# Designing a minibinder against a RelE/StbE family toxin

An arginine on a β-strand, with leucines and isoleucines nearby, is the landmark of this binding site. It belongs to the target, a bacterial addiction module toxin of the RelE/StbE family. Every structure and effect described here comes from a computer model's assessment of the interface, not from measurement.

Target sequence: MTAYKFVTTTTFDKEFKKLDKNVQKIIAKYIKSNLINSTNPFLKGKALTANLKGIWRYRIMNYRLLVEIKEEKFIIKALSIGHRREIYNLK

Starting binder, 75 residues: MKEKLTKEEAKLLIWKYEGGFFDDPVEITEKEFNEGVELLIKYPKDTAINAIKAMAKKKKGGPLVGQIKYFAENQ

Predicted starting complex, target first:
Amino acid sequence: MTAYKFVTTTTFDKEFKKLDKNVQKIIAKYIKSNLINSTNPFLKGKALTANLKGIWRYRIMNYRLLVEIKEEKFIIKALSIGHRREIYNLK
Amino acid sequence: MKEKLTKEEAKLLIWKYEGGFFDDPVEITEKEFNEGVELLIKYPKDTAINAIKAMAKKKKGGPLVGQIKYFAENQ
């Protein structure tokens, strides 16, 4: 029985704060249910293959969550959150 | 803007590109990632960001560093 500790970055905090409150609740619920309280936080994620640094991407509706998972310390560090296809939202 | 990306900012930008934050996900090798980071930090920050976004939208294809150069230098 091991719960991951969830920490954030300045970048994630700024991006998260810009989101609508309803979206914030959806993303927070996802993180709690699928990353923190899950027996396998990797199950719904995709490891990015650029290196073996423990970088994972998750899809939450139309949003994408990027984290670093430090398995040995049971730490999940949120790196970025954003709407998919950000460039489409500008046009 | 004359300010440039730090290496950590460039890494994050490429991870977002790979992870499908701008458009469809893109597979990137460790070699391409490392070379891309070293190249991105040489351009002004806005130029580098816009190049990555243009790469994701236009889907020109080809080696990562070649794409970065193309879009950064053809703004």

The binder meets the target mainly through its first helix, the following loop and its third helix. Every substitution is in the binder, and each mutant is compared with the template, the best design so far.

## Phenylalanine 33 to tryptophan

Assume phenylalanine 33 to tryptophan is introduced. Is binding expected to drop?

Prediction: No, it stays about level. In the second helix, Phe33 rests on target Ala50, while the larger tryptophan rests on target Thr49 and Lys53 instead. This looks like an even trade, and the starting design remains the template.

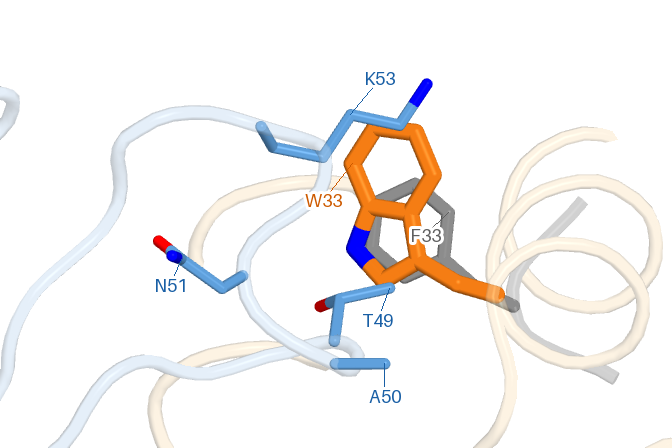
Phenylalanine 33 to tryptophan near target Thr49, Ala50 and Lys53, with the old side chain gray, the new one orange and target residues blue. Dashes in these pictures mark polar contacts in a single prediction; a bond that most other predictions lack is treated as absent in the text.

## Glycine 20 to arginine

Should glycine 20 to arginine be avoided?

Prediction: No, it boosts binding. Gly20, in the loop after the first helix, only grazes the target. Arginine lies against target Arg64, Gly82 and His83 and hydrogen-bonds to Ser80. Nearby contacts rearrange, with binder Leu13 and Lys16 gaining target Leu90, and binder Trp15 and Phe21 losing target Leu66. A long side chain with a polar tip probably fills unused space. This mutant becomes the template.

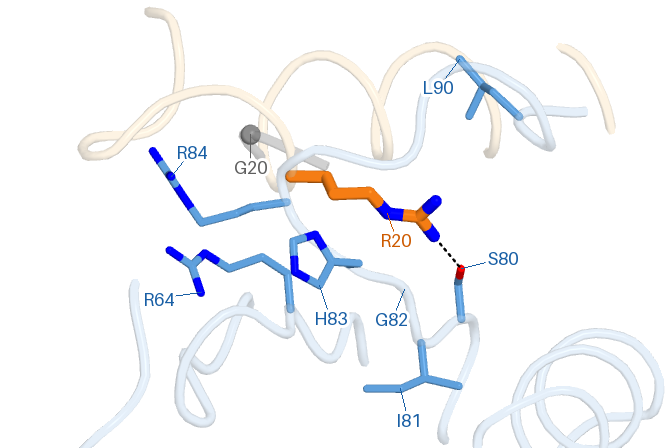
Glycine 20 to arginine beside target Arg64, Ser80, Gly82 and His83.

## Glutamate 18 to glutamine, aspartate 23 to histidine

Do glutamate 18 to glutamine and aspartate 23 to histidine together favour binding or disfavour it?

Prediction: They favour it. In the first helix, Gln18 still touches target Leu48 but lacks glutamate's hydrogen bonds to Thr49. In the loop, His23 trades a salt bridge with target Arg84 for packing and hydrogen bonding with Arg59. This mutant alone cannot show which substitution matters. Both enter the template.

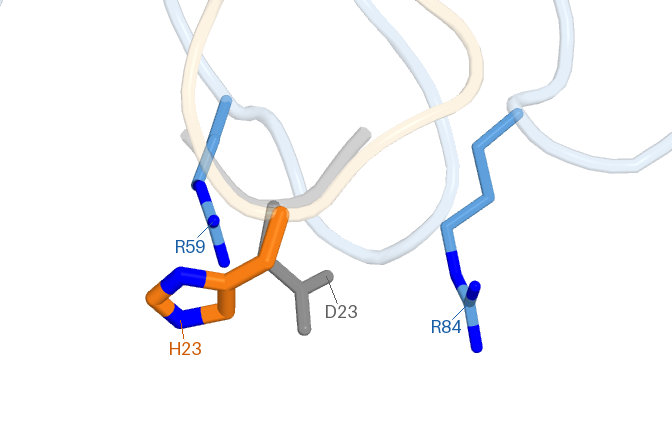
Aspartate 23 to histidine with target Arg59 and Arg84.

## Histidine 23 to aspartate

Can histidine 23 to aspartate be regarded as beneficial for engaging the target?

Prediction: No, it makes little difference. Aspartate regains the salt bridge with target Arg84 and loses histidine's side-chain contacts with Arg59. Either way, the backbone hydrogen-bonds to target Arg57 and Arg59. The previous gain therefore seems to come mostly from Gln18, perhaps because a neutral side chain sits more easily against target Leu48. The template keeps His23.

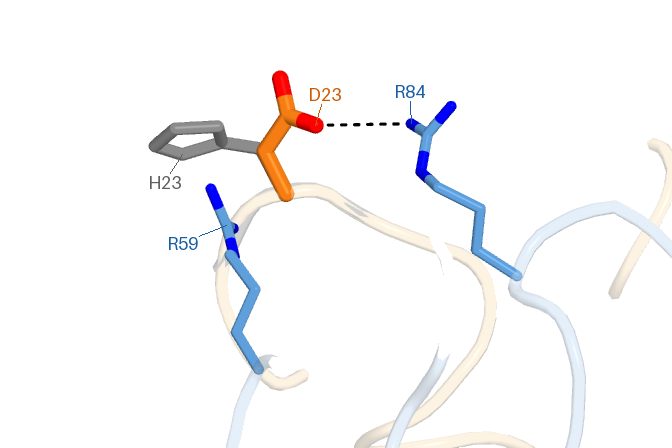
Histidine 23 to aspartate with target Arg59 and Arg84.

## Lysine 16 to arginine

Suppose we change lysine 16 to arginine. Is binding predicted to fall?

Prediction: Yes, sharply. From the first helix, Lys16 forms a salt bridge with target Glu15, lies along Leu66 and Leu90, and hydrogen-bonds to the Lys91 backbone. Arginine keeps all this and adds a hydrogen bond to target Ser80, although binder Phe21 leaves target Arg84. The contacts do not explain so large a loss. Lys16 stays.

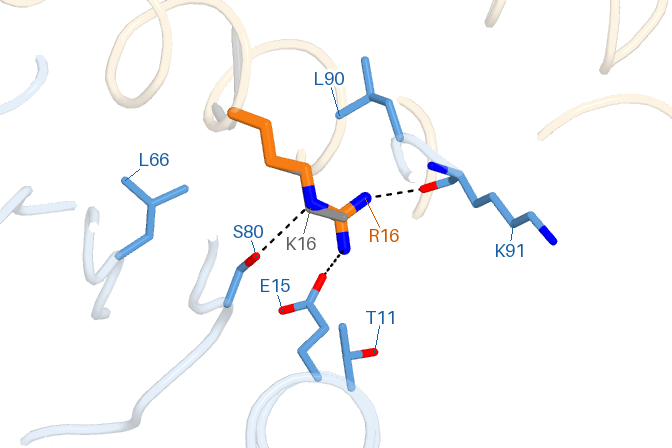
Lysine 16 to arginine among target Glu15, Leu66, Ser80, Leu90 and Lys91.

## Leucine 12 to serine, phenylalanine 21 to threonine

Should the pairing of leucine 12 to serine and phenylalanine 21 to threonine be avoided?

Prediction: Yes, binding drops steeply, and the model cannot place the binder reliably. Leu12, in the first helix, only brushes the target, whereas Phe21 in the loop nestles against target Arg84, Ile87 and Leu90. Losing that ring is a plausible cause, but the serine may contribute. Neither substitution is kept.

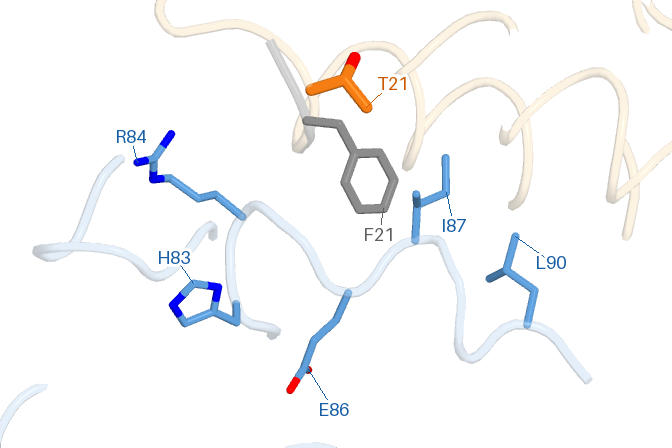
Phenylalanine 21 to threonine near target Arg84, Ile87 and Leu90.

## Arginine 20 to leucine, alanine 56 to glycine

Is binding favoured or disfavoured by arginine 20 to leucine with alanine 56 to glycine?

Prediction: It is strongly disfavoured. Leu20 touches target Arg64 and Leu66 but loses Gly82, His83 and the hydrogen bond to Ser80. In the third helix, Gly56 lacks the methyl group that rests on target Ile87, and glycine tends to loosen helices. Binder Lys16 also loses target Leu66, Leu90 and Lys91. Either substitution could be responsible, and the template stands.

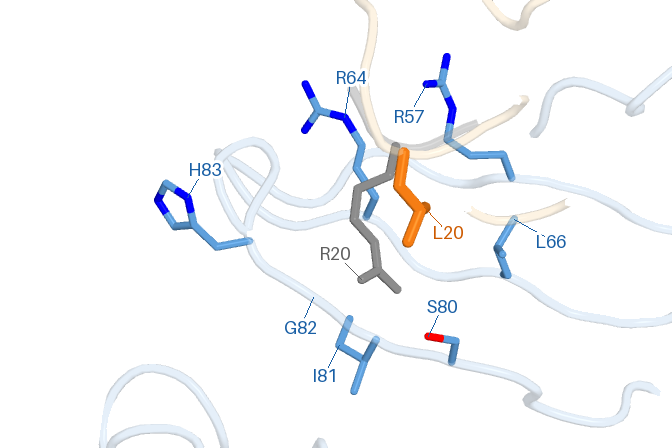
Arginine 20 to leucine near target Arg64, Leu66, Ser80 and His83.

## Tryptophan 15 to alanine, histidine 23 to aspartate

Can tryptophan 15 to alanine with histidine 23 to aspartate be considered beneficial?

Prediction: No, it is detrimental. Trp15, in the first helix, covers a hydrophobic patch of target Leu48, Ile55 and Leu79, which alanine scarcely reaches. Asp23 again pairs with target Arg84. Since that substitution is about neutral alone, the missing tryptophan ring is the likely cause. The template is unchanged.

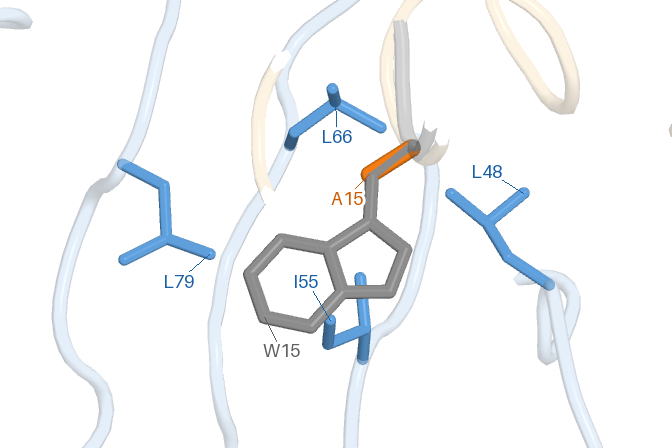
Tryptophan 15 to alanine facing target Leu48, Ile55, Leu66 and Leu79.

## Lysine 53 to isoleucine

Assume lysine 53 to isoleucine is made. Is binding expected to weaken?

Prediction: Yes, it weakens. Binder Lys53, in the third helix, lies on target Ile87 and Leu90 and hydrogen-bonds to the Tyr88 backbone. Isoleucine extends the packing to target Tyr88 and Lys91 but cannot make that bond, and binder Lys16 loses its bond to target Lys91. Extra hydrophobic contact apparently does not compensate. The lysine stays.

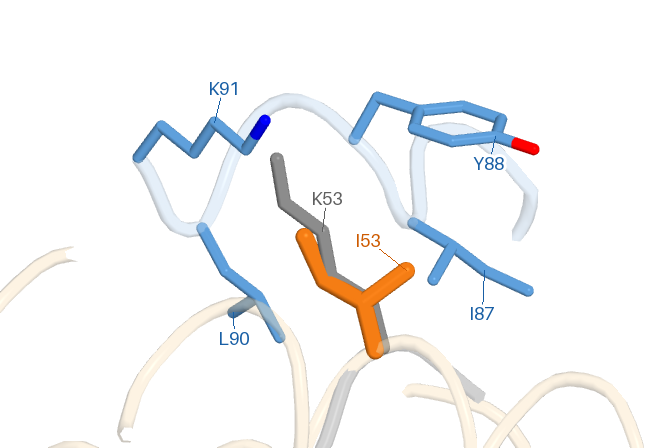
Lysine 53 to isoleucine beside target Ile87, Tyr88, Leu90 and Lys91.

## Phenylalanine 21 to leucine, isoleucine 49 to methionine

Should a designer avoid phenylalanine 21 to leucine with isoleucine 49 to methionine?

Prediction: Yes, binding falls a long way. Leu21 loses the ring's packing on target Ile87 and Leu90 and only skims Arg84. In the third helix, Ile49 touches target Lys91, but methionine finds no lasting partner. Binder Leu13 and Lys16 also leave target Leu90. Shape seems to matter beyond hydrophobicity, though the substitutions cannot be separated. Neither is adopted.

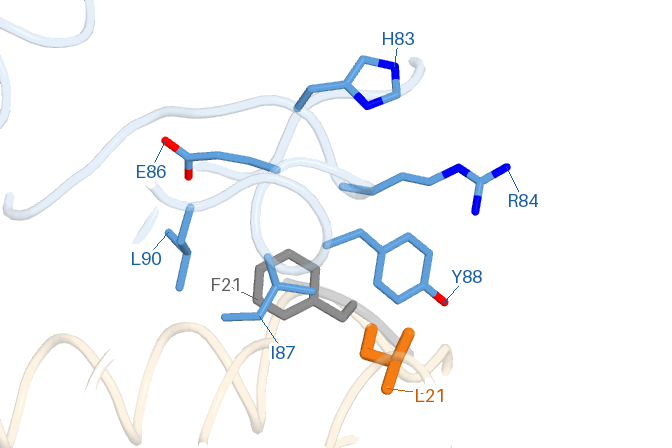
Phenylalanine 21 to leucine near target Arg84, Ile87, Tyr88 and Leu90.

## Glycine 19 to aspartate, lysine 53 to serine

Does glycine 19 to aspartate with lysine 53 to serine help binding or hinder it?

Prediction: It hinders it greatly. At the end of the first helix, Gly19 hydrogen-bonds to target Arg57 through its backbone. Aspartate forms a salt bridge there instead and touches target Leu48, but the binder shifts. Ser53 hardly reaches target Ile87 and loses Tyr88 and Leu90. Crowding at position 19, the shorter side chain at 53, or both may outweigh the new charge pair. The template stands.

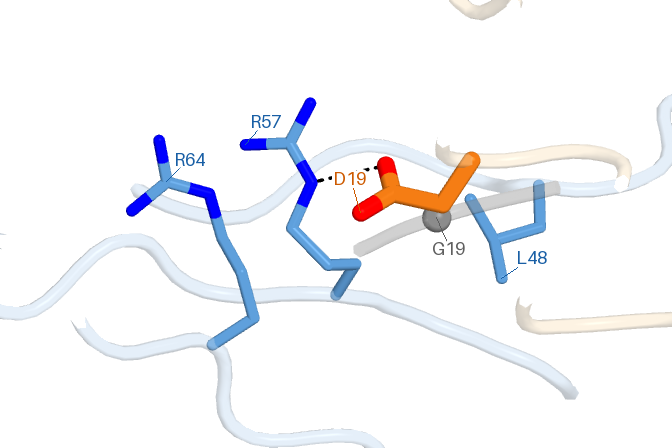
Glycine 19 to aspartate near target Leu48, Arg57 and Arg64.

## Tryptophan 15 to aspartate

Can tryptophan 15 to aspartate be regarded as good for engagement?

Prediction: No, it is highly detrimental, and no dependable binding arrangement emerges. Like alanine, aspartate is too small to cover target Leu48, Ile55 and Leu79. It also brings a charge to an oily surface, which may explain the heavier loss. Trp15 stays.

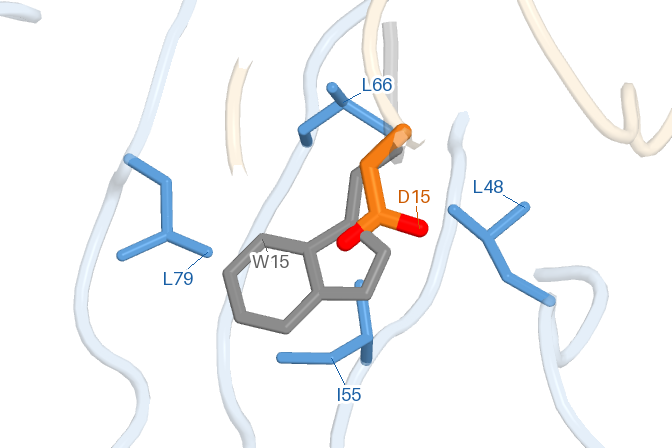
Tryptophan 15 to aspartate, laid onto the template's pose, with target Leu48, Ile55, Leu66 and Leu79.

## Leucine 12 to alanine, isoleucine 49 to leucine

Suppose leucine 12 to alanine and isoleucine 49 to leucine are combined. Is binding predicted to drop?

Prediction: Yes, substantially. Position 12 makes only glancing contact near target Leu79 and Ser80 either way, while Leu49 loses target Lys91. The binder moves, and its Phe21 leaves target Arg84. The direct losses look small for such an effect, so these residues may help support the binder's own shape. Neither substitution is carried forward.

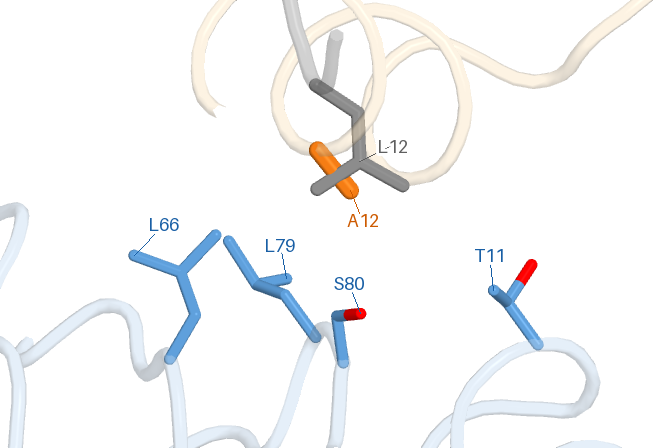
Leucine 12 to alanine near target Thr11, Leu66, Leu79 and Ser80.

## Lysine 53 to threonine

Should lysine 53 to threonine be avoided?

Prediction: Yes, binding drops. Threonine touches target Ile87 and Tyr88 but not Leu90. As with isoleucine, the hydrogen bond to the target Tyr88 backbone disappears, along with binder Lys16's bond to target Lys91. Binder Lys57 again gains a bond to target Tyr88, without rescuing the result. Lysine's reach and amino tip appear to count, and it stays.

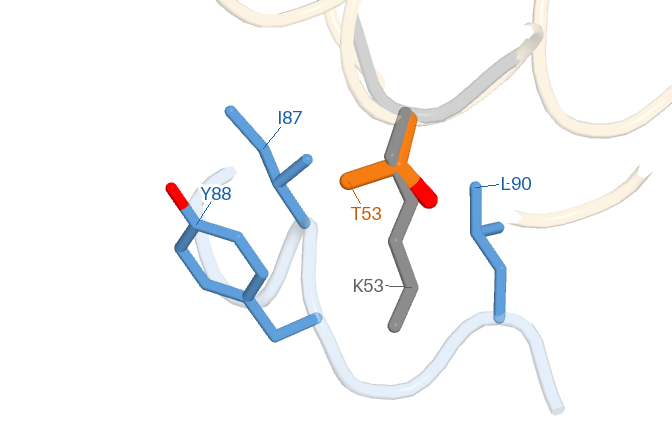
Lysine 53 to threonine beside target Ile87, Tyr88 and Leu90.

## Isoleucine 52 to serine, alanine 56 to glutamate

Do isoleucine 52 to serine and alanine 56 to glutamate favour binding or disfavour it?

Prediction: They disfavour it heavily. In the third helix, Ile52 rests on target Leu90 and Ala56 on Ile87. The polar replacements lose that packing, the binder shifts, and its Leu13 and Lys16 leave target Leu90. This surface probably needs nonpolar partners, though each substitution's share is unknown. The template is retained.

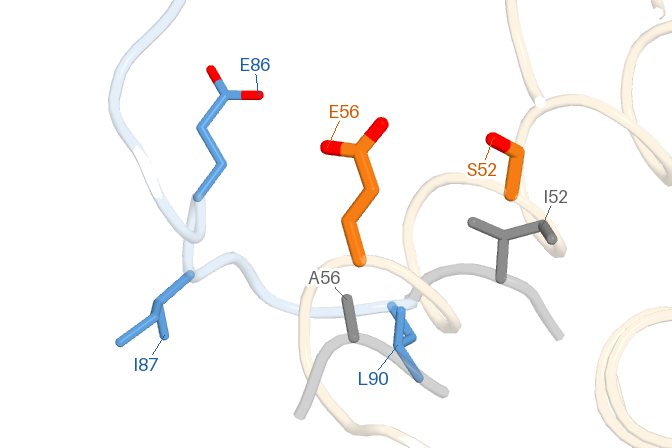
Isoleucine 52 to serine and alanine 56 to glutamate near target Glu86, Ile87 and Leu90.

## Lysine 16 to proline, isoleucine 28 to methionine

Can lysine 16 to proline with isoleucine 28 to methionine be counted as beneficial?

Prediction: No, it is very damaging, and the binder's placement becomes uncertain. Proline cannot pair with target Glu15 as lysine does, and it may disrupt the first helix. Ile28, in the loop, only grazes target Thr49, so proline is the likelier cause, though it is not tested alone. Neither is kept.

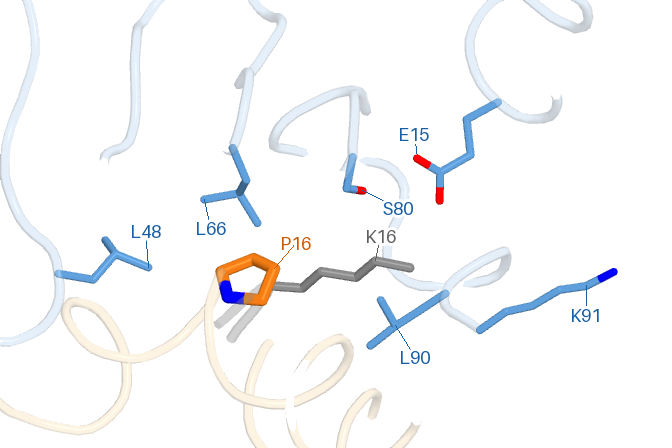
Lysine 16 to proline, laid onto the template's pose, with target Glu15, Leu66, Leu90 and Lys91.

## What this target wants from a binder

The best design carries glutamate 18 to glutamine, glycine 20 to arginine and aspartate 23 to histidine. Its interface is modelled with confidence, and it is predicted to bind far better than the starting design.

Final sequence: MKEKLTKEEAKLLIWKYQGRFFHDPVEITEKEFNEGVELLIKYPKDTAINAIKAMAKKKKGGPLVGQIKYFAENQ

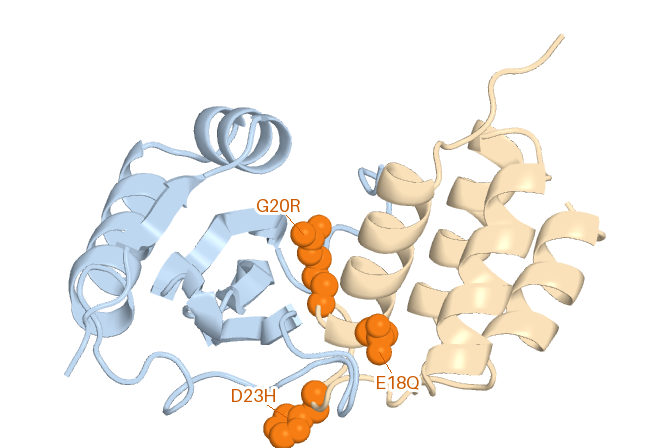
The whole final complex, with the target pale blue, the binder pale orange and side chains that differ from the start as orange spheres.

In the binder's first helix and loop, the predictions favour a large aromatic ring at 15 over target Leu48, Ile55 and Leu79, lysine at 16 facing target Glu15, and arginine at 20 reaching target Ser80. Neutral glutamine appears preferable to glutamate at 18. Histidine and aspartate serve about equally at 23, as do phenylalanine and tryptophan at 33 in the second helix.

Around target Ile87 and Leu90, they favour lysine at binder position 53, long enough to pack and still hydrogen-bond to the target backbone. On the less certain evidence of paired substitutions, they also favour keeping binder Phe21, Ile49, Ile52 and Ala56 here, and Leu12 and Gly19 in the first helix.

The predictions argue against small or charged residues at binder position 15, shorter side chains at 53, polar groups against the target's hydrophobic patches, and proline in the first helix. Even arginine for lysine at 16 fares badly, so similar chemistry and added contacts do not guarantee better predicted binding.